Target: Protein PLASTID MOVEMENT IMPAIRED 1 (PMI1) from Arabidopsis thaliana.

Target sequence: LVRIGMQKLSCLLSVEVVAAQNLPASMNGLRLGVCVRKKETKDGAVQTMPCRVSQGSADFEETLFIKCHVYYSPANGKGSPAKFEARPFLFYLFAVDAKELEFGRHVVDLSELIQESVEKMNYEGARVRQWDMNWGLSGKAKGGELALKLGFQI

Starting nanobody, numbered sequentially along the chain: EVQLVESGGGLVQPGGSLRLSCAASGFTFSSEYWIGWVRRAPGKGEELVARISGSGDSTSYADSVKGRFTISADISKNTAYLQMNSLRVEDTAVYYCARDSGELYSFDYWGQGTLVTVSS

Modelled complex:
């Protein structure tokens, strides 16, 4: 249960929820939200305020900030890089007034974003601080997309 | 009886700062509730400004204010704050403190509102 030899990294995950776009006309008038959850705590679930679909788009324009922790094993002197324990987050669009509707689920592992940022700094000297996501939706929203921008701070 | 009382509104020049307070009574800040600031400009509907979980672990901001406004809470004083920096004329509105009931889709209690006017 104890993570022997690992260190704790405090992170702030940022989720800029831009829009759900190219939605079928049948969805106009629905109130949509975007939920971001971590699997390990009840209070890790965060949602946008509802946004009503108009002309095939729900323009959220809201950024969520979520405190979290990632455990890692430090780099060693034999050339092994730092290794980060998985920290997956679940993202999904939902309809506030029709919660039975499913539009797909998406997973992003924060440890992989941190690892990519570390590698880019080490090998290229570049800081990677934002990941633009454009995810295809399913179910009633098939053909539409969810646009997000992800980032983190230490 | 749940009550939310806003204070700190006023007249300020563009580029200036204000700090709004929302003193809560009749409940204690906890992970069950979110506290939000919502504003209403003349002739416009309600716009979410910012929200904070009662534990303080999560926040959200409308992108129009992100980077300029900071929401915070002092649990020992049962009070939420909105620090507003780099104010613009379009931030002029009545600002309401509101409690999200744990069903994150509506606010169940509202304060009286405090007027913020940004004008040169």
């Amino acid at each position: 249960l104890v993570r022997i030899g690992m260190q704790k990294l405090s992170c702030l995950l940022s989720v800029e929820v831009v829009a759900a776009q190219n939605l079928p006309a049948s969805m106009n008038g629905l109130r949509l939200g975007v939920c971001v959850r971590k699997k390990e705590t009840k209070d890790g679930a965060v949602q946008t305020m509802p946004c009503r679909v108009s002309q095939g788009s729900a323009d959220f324009e809201e950024t969520l900030f979520i405190k979290c922790h990632v455990y890692y094993s430090p780099a060693n002197g034999k050339g092994s890089p730092a290794k980060f324990e998985a920290r997956p987050f679940l993202f999904y669009l939902f309809a506030v007034d029709a919660k039975e509707l499913e539009f797909g689920r998406h997973v992003v592992d924060l440890s992989e974003l941190i690892q990519e940022s570390v590698e880019k700094m080490n090998y290229e000297g570049a800081r990677v601080r934002q990941w633009d996501m454009n995810w295809g939706l399913s179910g009633k929203a098939k053909g539409g997309e969810l646009a997000l921008k992800l980032g983190f701070q230490i | 009886e749940v009550q939310l009382v806003e204070s700190g509104g006023g007249l300020v020049q563009p580029g200036g700062s204000l700090r709004l307070s929302c003193a809560a009574s009749g409940f204690t800040f906890s992970s069950e509730y979110w506290i939000g600031w919502v504003r209403r400009a003349p002739g416009k509907g309600e716009e979410l400004v910012a929200r904070i979980s009662g534990s303080g672990d999560s926040t959200s901001y409308a992108d129009s204010v992100k980077g300029r406004f900071t929401i915070s809470a002092d649990i020992s004083k049962n009070t939420a704050y909105l620090q507003m920096n780099s104010l613009r004329v379009e931030d002029t509105a009545v600002y309401y403190c509101a409690r999200d009931s744990g069903e994150l889709y509506s606010f169940d209690y509202w304060g009286q509102g405090t007027l913020v006017t940004v004008s040169s």

Nothing here was measured; every structure and every effect on binding was predicted.

The first mutant was E32->R + S58->Y + D63->N + G102->P. Binder D63, in the framework, lay against target E61, E62 and T63, close to the like charge of E16. S58 in CDR2 grazed target V46, F65 and I66, while binder E32 and G102 had no lasting contacts. Grafting these edits onto the starting design improved its predicted grip, and the mutant became the template. N63 hydrogen-bonded to target E16, E61 and T63. Y58 bonded to the backbone of target G44 and rested on V46 and I66, P102 brushed target Q47, and R32 stayed free. Removing a negative charge from an acidic patch and covering hydrophobic surface were both plausible gains, though neither was isolated.

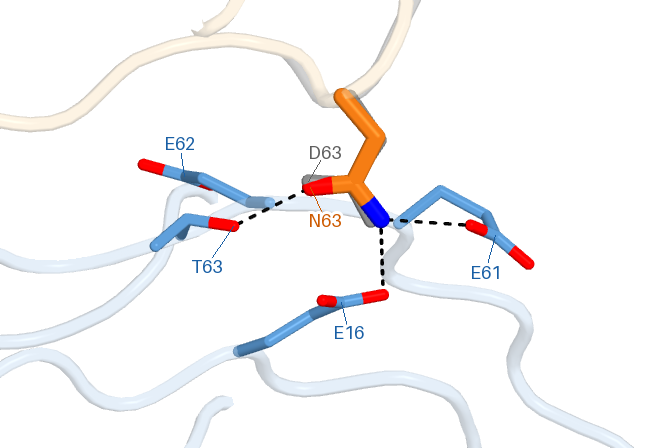
D63->N, with the old side chain in gray, the new one in orange, and target E16, E61, E62 and T63 in blue. The close-ups each come from a single predicted structure, whose polar contacts are dashed; the text counts only contacts that most of the models share.

Mutant 2 was F29->Y + K66->A. Framework K66 formed a salt bridge with target E16, hydrogen-bonded to T63 and leaned on F65; F29 in CDR1 was off the interface. Under this mutant, interaction with the target was predicted to be essentially unaffected, so the template stayed. A66 only grazed target T63, and Y29 found no partner. Binder N63 lost a hydrogen bond to target E61, while Y58 picked up target A45. The salt bridge apparently contributed little, as is common for exposed ion pairs.

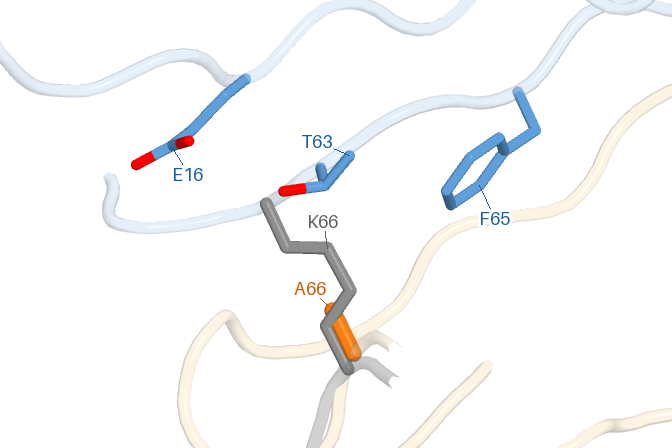
K66->A beside target E16, T63 and F65.

Mutant 3, S31->R + R32->S + K66->A, replaced the same lysine and two CDR1 residues that had no stable contacts. Versus the template, it was modelled as a roughly equal binder and was not kept. R31 formed a salt bridge with target D43 as position 66 gave up its bridge to target E16. The two may have offset each other, or both may have been minor.

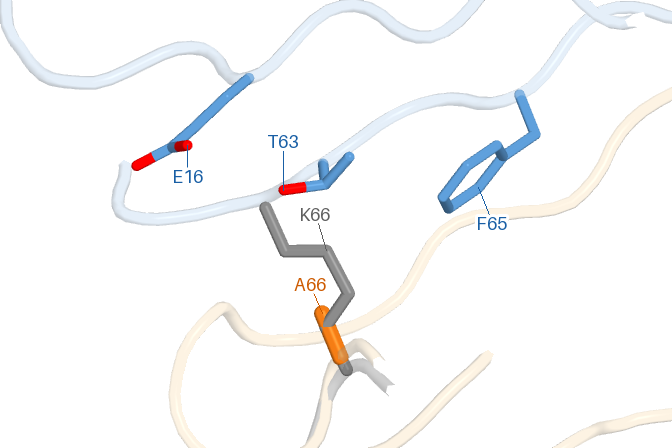
K66->A with target E16, T63 and F65.

Mutant 4 was K66->A + E103->T. K66 still paired with target E16 in the template, whereas E103 in CDR3 had no partner. With these edits, the nanobody was expected to bind about as tightly, and the template was retained. Neither new residue held a contact, again suggesting that the lysine was dispensable.

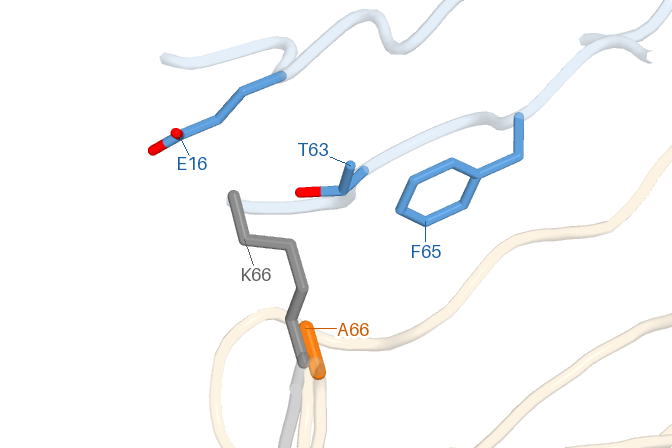
Target E16, T63 and F65 around K66->A.

Mutant 5 was Y58->M + F107->L. Y58 had covered target G44, V46 and I66, and F107 in CDR3 had rested on target M49. Given these edits, predicted binding was largely unaltered, and neither was carried forward. M58 covered the same patch plus target A45, without the hydrogen bond, while L107 lost hold of target M49. Binder N63 and Y105 each traded a packing contact for a hydrogen bond. Nonpolar bulk at 58 may therefore have mattered more than the hydroxyl.

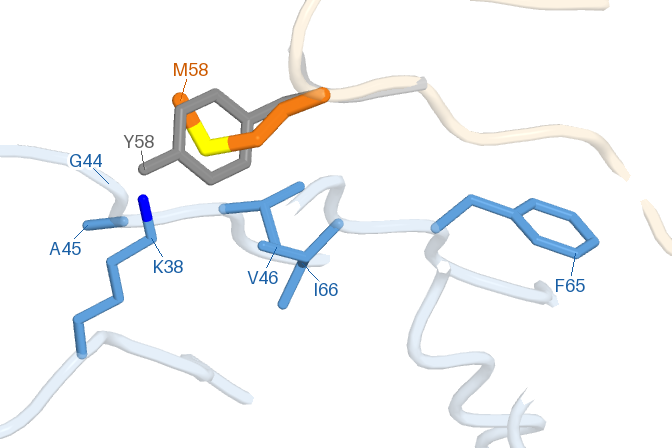
Y58->M among target G44, A45, V46 and I66.

Mutant 6, K66->A + P102->A, removed the lysine facing target E16 and the CDR3 proline that brushed target Q47. Grafting the pair onto the template left its modelled grip about the same, and the mutant was set aside. A66 and A102 made only glancing contacts. Binder Y105 lost target K99 and N63 lost a bond to target E61, but Y58 and N63 gained bonds to the target backbone at D43 and E62, respectively. The proline's rigidity did not seem essential.

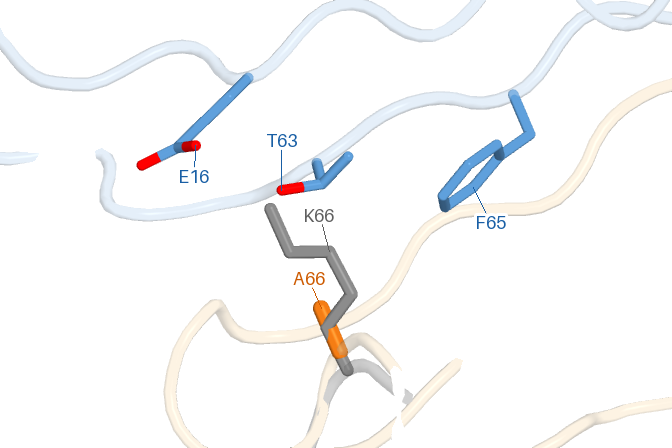
K66->A near target E16, T63 and F65.

Mutant 7 was K66->A + E103->S + L104->E. Of the old residues, only K66 engaged the target, at E16, T63 and F65. Under this mutant, interaction was predicted to be slightly favoured, and it became the template. A66 skimmed target T63, and S103 and E104 in CDR3 made no lasting contact. Y58 gained target A45, but it had also done so in mutants with no predicted benefit. The contacts did not explain this small gain.

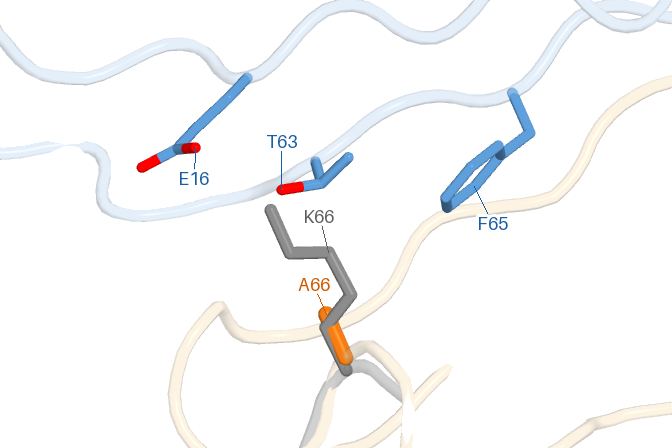
K66->A and neighbouring target residues E16, T63 and F65.

Mutant 8 was F29->I + P102->Q. In the new template, P102 made a backbone hydrogen bond with target Q47, and F29 remained out of contact. Versus the template, this was probably an equally good binder by prediction, so it was not adopted. Q102 also hydrogen-bonded to target Q47, and I29 stayed clear. One polar contact had seemingly replaced another of similar worth.

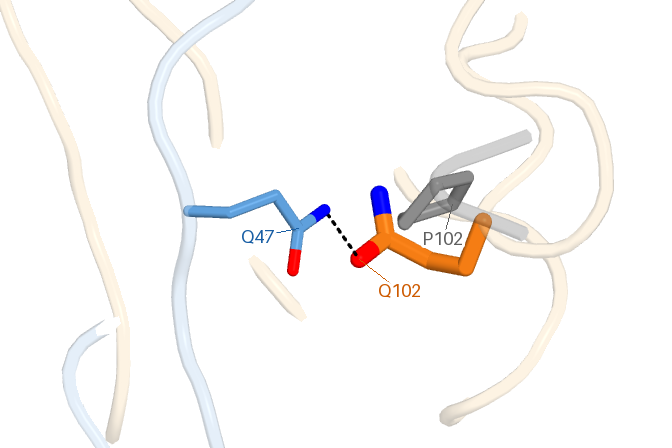
P102->Q beside target Q47.

Mutant 9 was D100->Y + P102->Q, both in CDR3. D100 had no persistent contact, and P102 had its bond with target Q47. With these edits, the nanobody was expected to bind more tightly, and the mutant became the template. Y100 settled against target M49, joining binder L48, R51 and F107, while Q102 bonded to target Q47. Since Q102 had brought no predicted gain alongside I29, fuller burial of the methionine by an aromatic ring was the likelier cause, although Y100 was not tried alone.

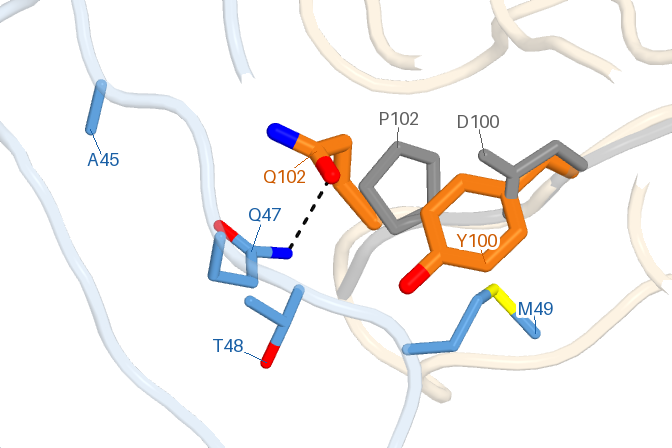
D100->Y + P102->Q with target A45, Q47, T48 and M49.

Mutant 10 was Q102->P + S103->Y. Q102 had bonded to target Q47, and S103 had been unengaged. Given these edits, computed binding was about the same, and the template stood. P102 restored the backbone bond with target Q47, while Y103 found nothing to rest on. An added ring presumably offered little without a surface to cover.

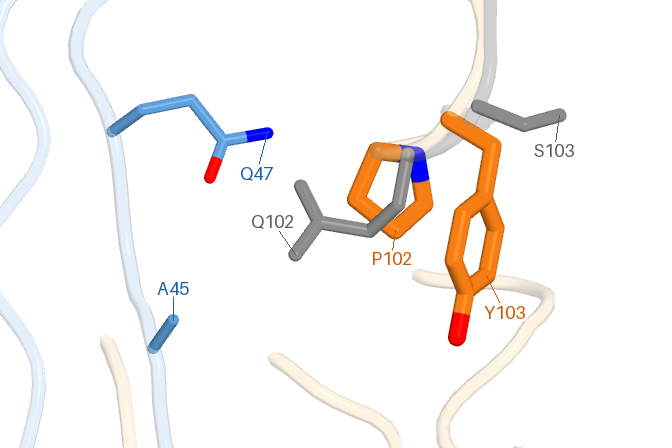
Q102->P + S103->Y with target A45 and Q47.

Mutant 11, F29->V + R32->N + Q102->P, changed two noncontacting CDR1 residues and the glutamine bonded to target Q47. Grafting these onto the template left its predicted grip essentially unchanged, and none was kept. P102 again supplied a backbone bond, and V29 and N32 stayed off the target, which probably explained the tolerance.

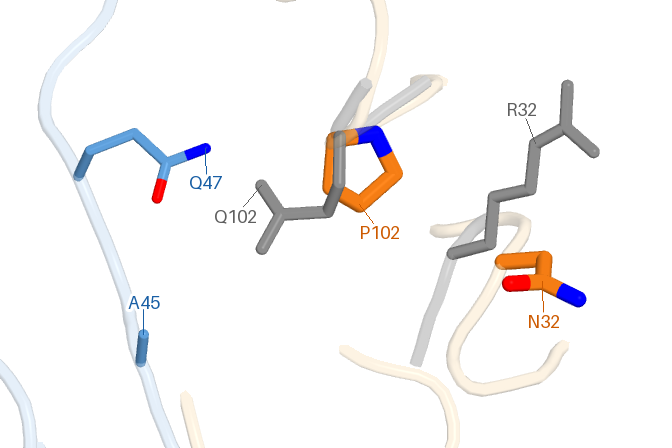
R32->N + Q102->P with target A45 and Q47.

Mutant 12 was F29->I + G54->P + Q102->P. Neither F29 nor G54, in CDR2, held a contact, while Q102 reached target Q47. Under this mutant, the modelled interaction was little affected, and the template remained. I29 and P54 stayed unengaged, and P102 merely brushed target Q47, suggesting that a hydrogen bond from position 102 was optional.

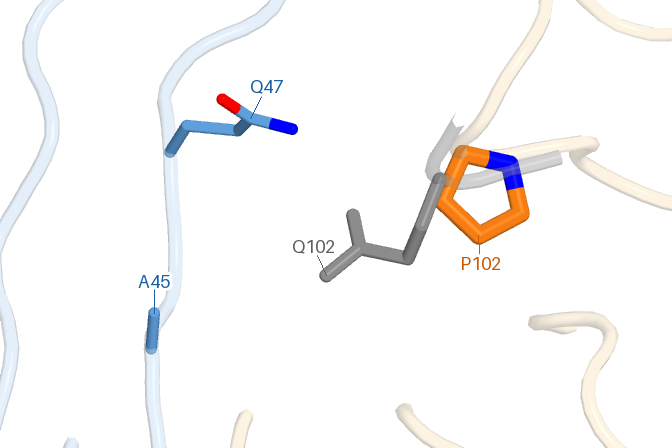
Q102->P near target A45 and Q47.

Mutant 13 was R51->V + Y58->N + T59->F, all in CDR2. R51 had formed a salt bridge with target E62, bonded to the Q47 backbone and lain across M49. Y58 had covered target G44, A45, V46 and I66, and T59 had paired backbones with target F65. Versus the template, this was predicted to be a far weaker binder, and it was discarded. V51 kept only target M49, and N58 only target V46. F59 retained the backbone pairing and added contact with target L12 and F65. Binder L48, N63 and Q102 each lost an interaction too. Losing the arginine's polar anchors and the tyrosine's coverage was a likely cause, but the three edits could not be separated.

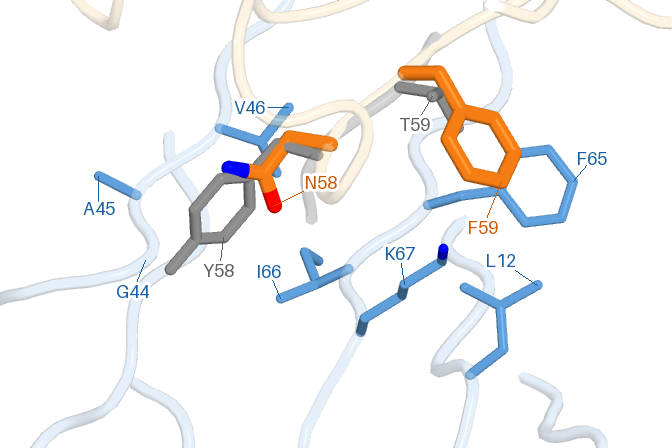
Y58->N + T59->F among target L12, G44, A45, V46, F65 and I66.

Mutant 14 was F29->I alone, at a CDR1 position without a target partner. With this edit, the nanobody was expected to bind about as tightly, and the template was kept. I29 also made no contact, consistent with the tolerance of tyrosine and valine there.

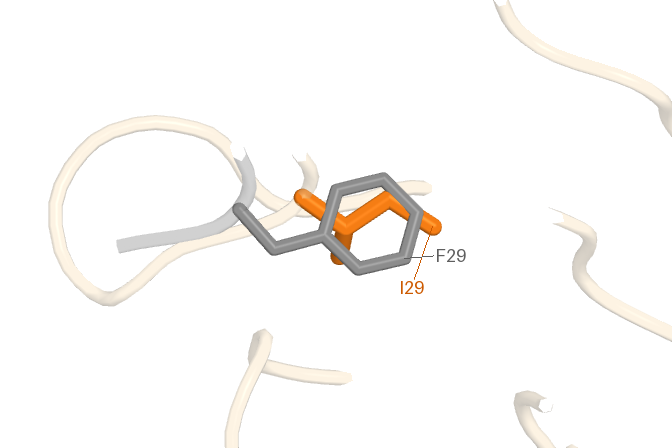
F29->I, with no target residue near enough to be drawn.

The best design was mutant 9, predicted to bind far better than the start. It carried E32->R + S58->Y + D63->N + K66->A + D100->Y + G102->Q + E103->S + L104->E.

Final sequence: EVQLVESGGGLVQPGGSLRLSCAASGFTFSSRYWIGWVRRAPGKGEELVARISGSGDYTSYANSVAGRFTISADISKNTAYLQMNSLRVEDTAVYYCARYSQSEYSFDYWGQGTLVTVSS

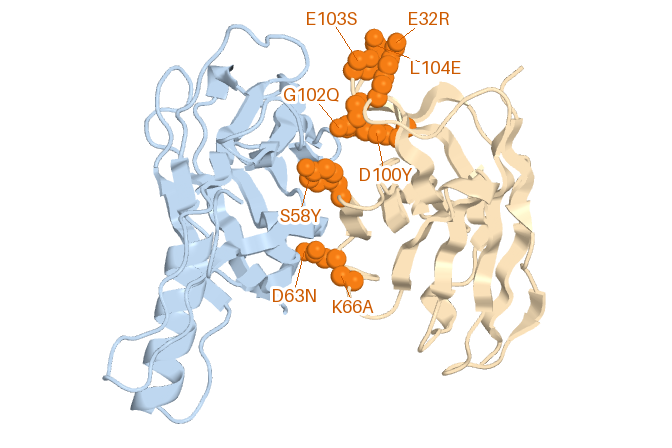
The final complex, with the target in pale blue, the binder in pale orange, and side chains that differ from the start as orange spheres.

Overall, the predictions favoured a binder that ran alongside the target strand from E61 to K67, pairing backbones through binder D57, T59, Y61 and N63. Beside the target's acidic E16, E61 and E62, they favoured a neutral hydrogen-bonding residue at binder 63 and arginine at 51, supported by S60. The target's hydrophobic surface suited large side chains: tyrosine or methionine at binder 58 over target V46 and I66, binder W34 on V46, binder Y100 with L48 and F107 around target M49, and binder Y105 over target P50, F94 and V96. These preferences came from combined edits or from contacts at unedited positions, so individual shares remained uncertain.

Binder positions 29, 32, 66, 102 and 103 tolerated change, and salt bridges from 31 or 66 brought no evident advantage. The predictions argued against an acidic residue at binder 63, and most strongly against shortening R51 and Y58 together while enlarging T59.